User: Which surface of the archaeal large ribosomal subunit protein uL13 does this nanobody cover?

Target: MSGMNIDGDNMILGRMANEVAQYLLAGQNVTIVNAEKVIITGNKENIFKRFKHRTDLSDRANPTHGPFFPKTPARIVRRTIRGMLPWRKPSGRAAYRRLRVFEGVPETLDGTDFTKIENADGARLGTHKIMRVDELSRYLRGE

Starting nanobody: QVQLVESGGGLVQPGRSLRLSCAASGYISEGNTMAWYRQAPGKQRELVASIAIFFITNYADSVKGRFTISRDNGKNTVYLQMNSLKPEDTAVYYCNVPSLGYWGQGTQVTVSS

Modelled complex:
Amino acid sequence: MSGMNIDGDNMILGRMANEVAQYLLAGQNVTIVNAEKVIITGNKENIFKRFKHRTDLSDRANPTHGPFFPKTPARIVRRTIRGMLPWRKPSGRAAYRRLRVFEGVPETLDGTDFTKIENADGARLGTHKIMRVDELSRYLRGE
Amino acid sequence: QVQLVESGGGLVQPGRSLRLSCAASGYISEGNTMAWYRQAPGKQRELVASIAIFFITNYADSVKGRFTISRDNGKNTVYLQMNSLKPEDTAVYYCNVPSLGYWGQGTQVTVSS
């Protein structure tokens, strides 16, 4: 199976995740770099408020959940993609294993041609409110 | 087995609003994306809106600014508020939770004079 190398810079997280999930389910290996530069559309104040309220209540109340919330840019991107996969089926888990996500561009990938996903490119946004994944990550880590 | 039940569709005039609901019969973790798709006659099913972990939303260009997705985890329900409806919004709207591999039965939305 051929692989796809995706530059996450200025990619809209939800759109990118949906497209990547389809590539993974089709059997492709997918590598995403610059995870910290992925963008989220929407009101960041509402996102932060909802997270704060939830972490005060639900994570403590259900100990059978594993690691509850990803806090690094790469893990946030990975977990969003996982949410698009049929995780309870072996095919979804196999698809997830074909995914690699990095912050920045690792030296082992220097010289690799990375592509953008046209449907997910933030250049299509007019005047939308956006937030980078690294900003969300700093909030989640208390920075 | 979790079942998804859509409701709230109907026949409305252009410019009006509808609110779709999708109730899940069981718990759906916030880490799992919930989404609305639609399929117009003779066309392929397309993503309309999704709400992912951290309530991060995404919208198709054709509905941005007019539709709002939200979820109530206490009720295992996802909503689609559809404002300023246009004839091209006419379709069967489906609720989907990709991690479950299930689709709802769909609810018809018809926007016509």
């Amino acid at each position: 199976m051929s692989g796809m190398n995706i530059d996450g810079d200025n990619m809209i997280l939800g759109r990118m995740a949906n497209e990547v999930a389809q590539y993974l389910l089709a059997g492709q290996n997918v590598t995403i770099v610059n995870a910290e530069k992925v963008i989220i559309t929407g009101n960041k104040e509402n996102i932060f408020k909802r997270f704060k309220h939830r972490t005060d209540l639900s994570d403590r109340a259900n100990p059978t959940h594993g690691p509850f919330f990803p806090k690094t840019p790469a893990r946030i991107v990975r977990r969003t993609i996982r949410g698009m996969l049929p995780w309870r089926k072996p095919s979804g888990r196999a698809a997830y294993r074909r995914l690699r996500v990095f912050e920045g561009v690792p030296e082992t990938l220097d010289g690799t041609d990375f592509t953008k996903i046209e449907n997910a490119d933030g250049a299509r946004l007019g005047t939308h409110k956006i937030m980078r994944v690294d900003e969300l990550s700093r909030y989640l880590r208390g920075e | 087995q979790v079942q998804l039940v859509e409701s709230g569709g109907g026949l409305v005039q252009p410019g009006r609003s509808l609110r779709l609901s999708c109730a899940a019969s069981g718990y759906i973790s916030e880490g799992n994306t919930m989404a609305w798709y639609r399929q117009a006659p003779g066309k392929q099913r397309e993503l309309v809106a999704s709400i992912a972990i951290f309530f991060i939303t995404n919208y198709a260009d054709s509905v941005k600014g007019r539709f709002t997705i939200s979820r109530d985890n206490g009720k295992n329900t996802v909503y689609l508020q559809m404002n300023s409806l246009k004839p091209e919004d006419t379709a069967v709207y489906y609720c989907n939770v990709p991690s479950l591999g299930y689709w709802g039965q769909g609810t018809q939305v018809t926007v016509s004079s």

Model: It covers a largely helical face where hydrophobic residues, including the target's F51, F69, I76, M84, L136 and L140, lie among arginines such as R15, R54 and R124. Numbering is sequential along each chain, without an antibody scheme. Every structure and effect on binding here comes from computation rather than experiment.

User: If E30D were made in the binder, would binding suffer?

Model: No, it is predicted to hold steady. In CDR1, E30 lies against the target's R54 and forms a salt bridge with it, and the shorter aspartate does the same. The starting design remains the current lead.

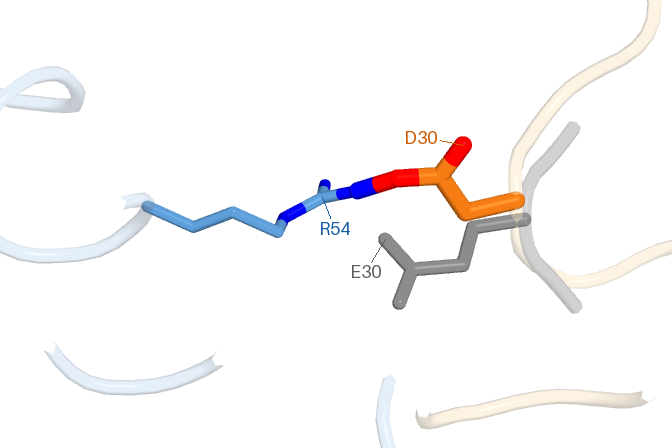
E30D beside target R54, with the old side chain gray, the new one orange and target residues blue. Each close-up shows one of several predicted models, with close polar atoms joined by dashes; the text counts only contacts that most of the models share.

User: Say we engineer in T33L. Gain, loss, or no real change?

Model: A predicted loss. This CDR1 position touches the target's G83 and M84 either way. Elsewhere, binder Y102 gains a hydrogen bond to R88, but binder F54 leaves I76, N58 loses its hydrogen bond to R15, and D61 its salt bridge to R124. The bulkier leucine may shift the whole nanobody.

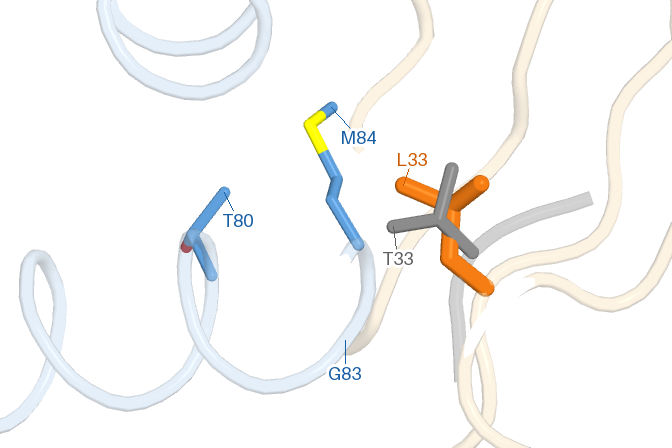
T33L with target T80, G83 and M84.

User: If we introduce E30M, should the binder improve?

Model: No, expect no meaningful change. Methionine still rests against the target's R54 but cannot form the salt bridge, suggesting that the charge contributes little here.

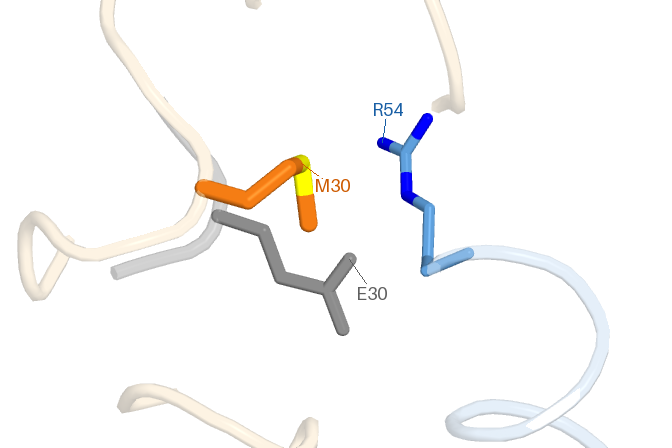
E30M with target R54.

User: Would T57F hurt binding?

Model: No, modelled binding stays level. Neither residue at this CDR2 position makes lasting contact with the target, although binder I53 loses touch with target P70 in the mutant.

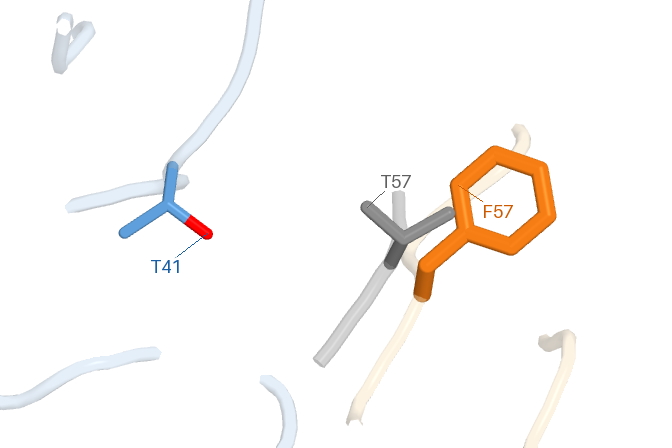
T57F with target T41.

User: And I56L: gain, loss, or no real change?

Model: No real change is predicted. In CDR2, leucine keeps isoleucine's contact with the target's I40 and also reaches I47, while binder F54 leaves I76. Either aliphatic shape seems to suit this hydrophobic spot.

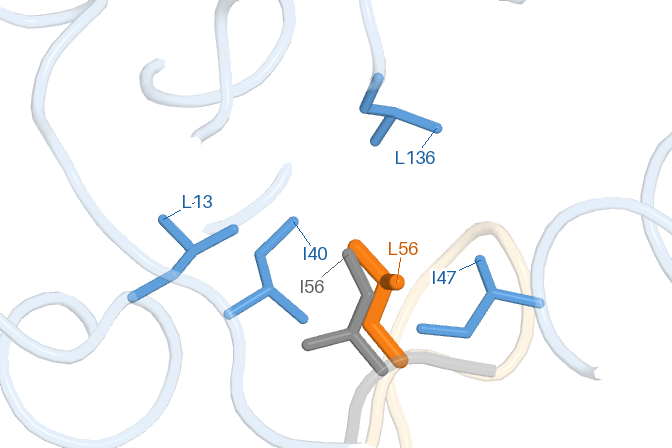
I56L with target L13, I40, I47 and L136.

User: Should we expect an improvement from P98W?

Model: No, expect a decline. P98 in CDR3 sits against the target's M84, whereas the tryptophan mutant cannot be placed reliably. Its rigid double ring may be too large for the space.

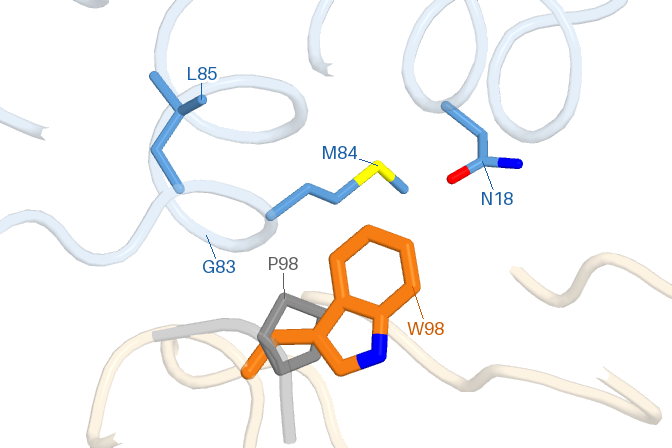
P98W with target N18, G83, M84 and L85.

User: If F54V were made, would binding suffer?

Model: No, it is computed to hold steady. F54 in CDR2 nestles among the target's F51, F69, P70, I76, L136 and L140. Valine gives up P70 and I76, and binder N58 loses its hydrogen bond to R15, but binder I56 picks up L13. A smaller hydrophobic side chain apparently suffices in this pocket.

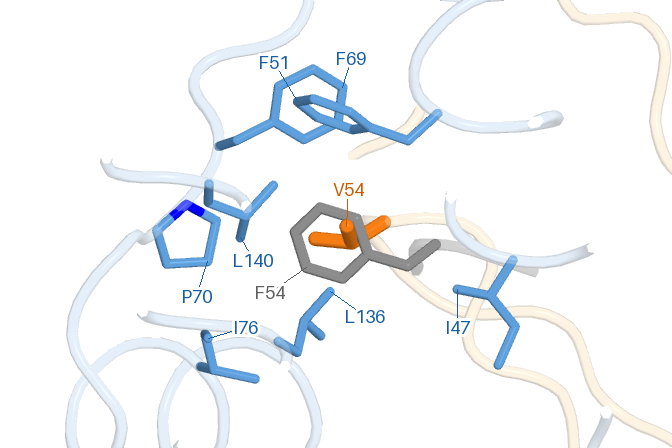
F54V with target F51, F69, P70, I76, L136 and L140.

User: Say we make Y27F. Gain, loss, or neither?

Model: Neither, by prediction. Y27 in CDR1 has no consistent target partner, and phenylalanine only grazes the target's H65. Binder N58 loses its hydrogen bond to R15, without evident cost.

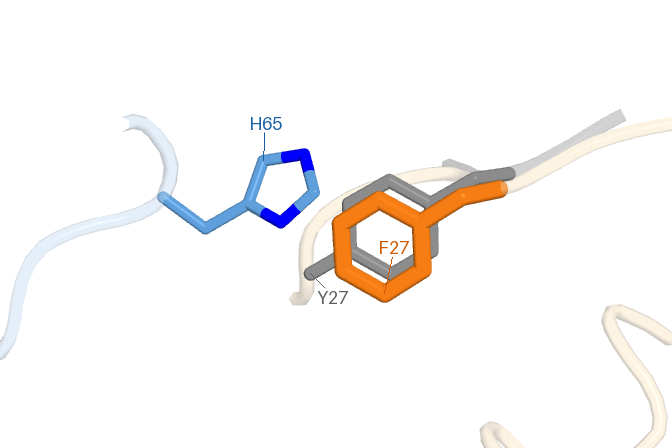
Y27F with target H65.

User: Would Y59W improve the binder?

Model: No, expect much the same binding. This CDR2 residue hydrogen-bonds to the target's R15 through its backbone, which probably explains why either ring serves. Binder I53 gains contact with target T80, and I56 with L13, but to no clear benefit.

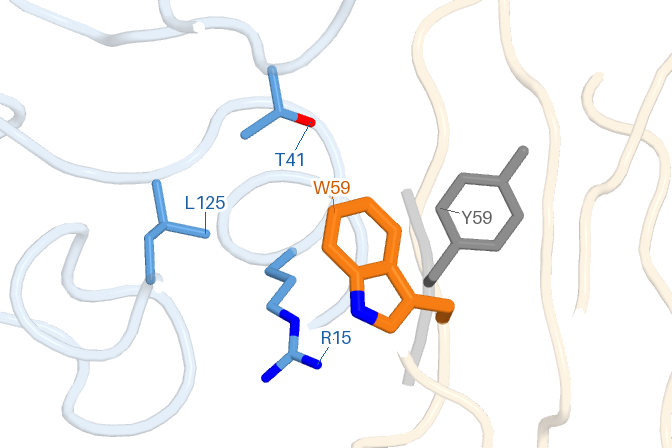
Y59W with target R15, T41 and L125.

User: Would binding suffer with N58R?

Model: Yes, it is predicted to suffer. N58 in CDR2 fits against the target's G14 and R15 and hydrogen-bonds to R15. The mutant has no dependable binding pose, plausibly because a long, positive side chain crowds and repels that arginine.

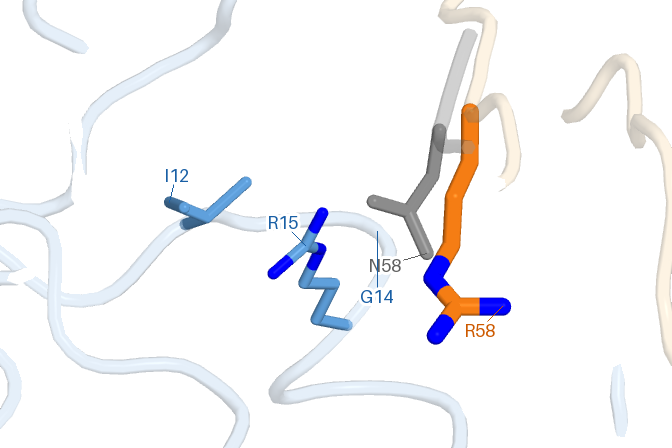
N58R with target I12, G14 and R15.

User: Say we engineer in F54D. Gain, loss, or no real change?

Model: A computed loss. The ring that fills the target's pocket around F51, F69 and L136 is gone, and the mutant's placement is uncertain. Burying a carboxylate among nonpolar residues is probably costly.

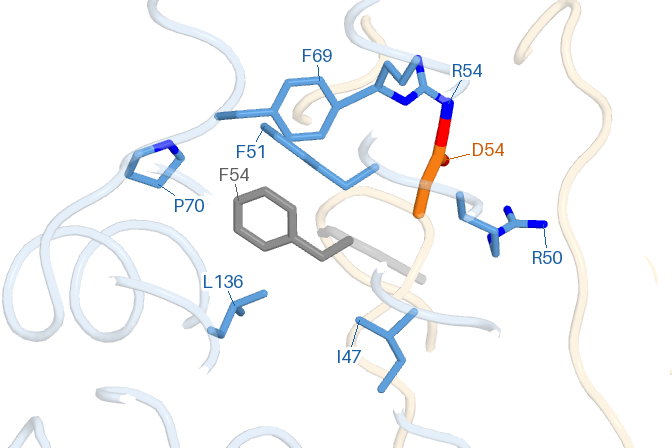
F54D with target R50, F51, R54, F69, P70 and L136.

User: If we introduce F54R, should binding improve?

Model: No, expect a steep decline. No trustworthy pose emerges to show what replaces phenylalanine's hydrophobic contacts. Taken with aspartate, this suggests that the pocket rejects either charge. The current lead is still the starting design.

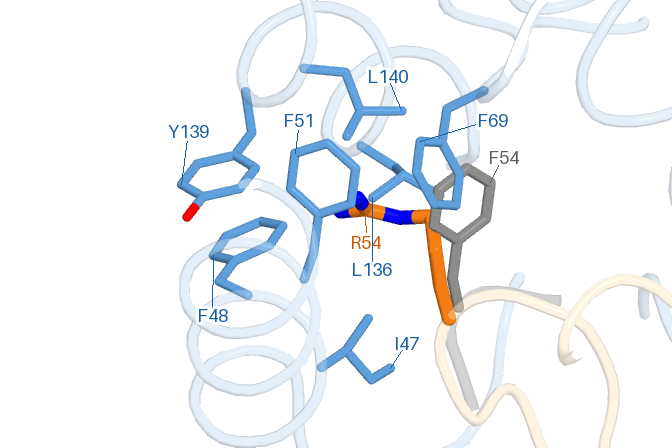
F54R laid onto the earlier design's pose, with target F51, F69, L136 and L140.

User: If P98M were made, would binding suffer?

Model: No, it is actually predicted to improve, and this mutant becomes the current lead. Methionine keeps proline's contact with the target's M84, while binder I53 gains T80. A flexible hydrophobic chain may settle where tryptophan cannot. The contacts alone do not explain the gain, since Y59W also adds the T80 contact.

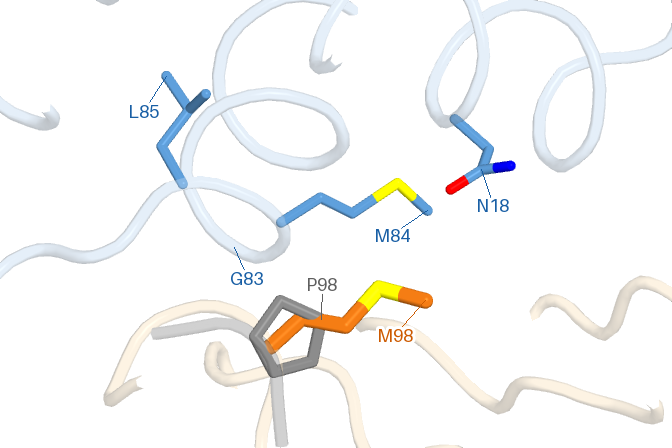
P98M with target N18, G83, M84 and L85.

User: Say we add F54Y to that lead. Gain, loss, or no real change?

Model: A large predicted gain, making the double mutant the current lead. With P98M alone, binder F54 touches the target's F51, P70 and I76. Tyrosine lies against F69, I76, L136 and L140 and hydrogen-bonds to the backbone of P70, while binder F55 picks up F51. The ring likely satisfies the hydrophobic pocket while its uncharged hydroxyl anchors it.

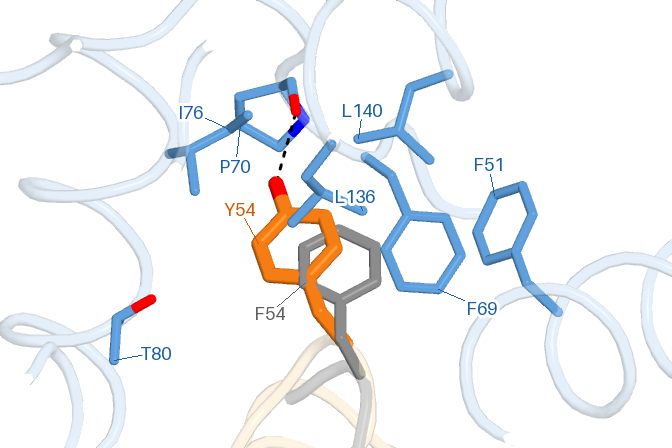
F54Y with target F51, F69, P70, I76, L136 and L140.

User: If we then introduce Y54P, should the binder improve?

Model: No, expect a sharp decline. Proline merely brushes the target's F51, giving up tyrosine's pocket contacts and hydrogen bond. Binder I53 also leaves T80, and N58 loses its hydrogen bond to R15. Since the small valine is tolerated in the starting design, proline's constraint on the CDR2 backbone may matter beyond its size.

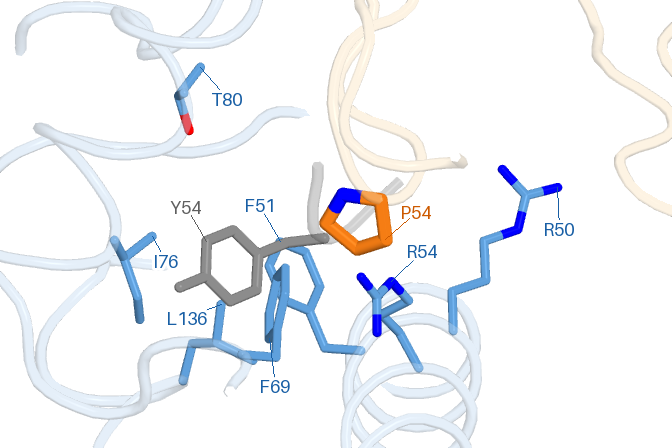
Y54P with target F51, F69, I76, T80 and L136.

User: Which design is best overall?

Model: The one carrying P98M and F54Y, which is predicted to bind far better than the start. Confidence in its modelled interface is moderate.

Final nanobody: QVQLVESGGGLVQPGRSLRLSCAASGYISEGNTMAWYRQAPGKQRELVASIAIYFITNYADSVKGRFTISRDNGKNTVYLQMNSLKPEDTAVYYCNVMSLGYWGQGTQVTVSS

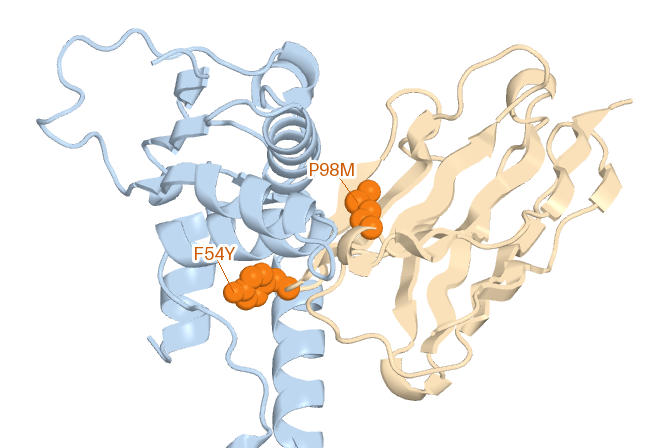
The whole final complex, with the target pale blue, the binder pale orange and the side chains of binder Y54 and M98 as orange spheres.

User: What does this target want from a binder?

Model: The predictions favor an interface centered on CDR2, with an uncharged side chain at binder position 54 in the pocket of target F69, I76, L136 and L140. Tyrosine does best of those tried, combining a ring with a hydrogen bond to the target's P70 backbone. Hydrophobic binder residues at 53, 55 and 56 surround it. Against target M84, the predictions favor flexible methionine at binder position 98 and threonine over leucine at 33. Near target R15, they favor keeping the binder's small, polar N58, alongside the backbone hydrogen bond from position 59 and the salt bridge from the untested D61.

Binder positions 27, 30, 56, 57 and 59 tolerate the mutations tried without predicted benefit. The predictions argue against a charge or proline at 54, arginine at 58, leucine at 33 and tryptophan at 98.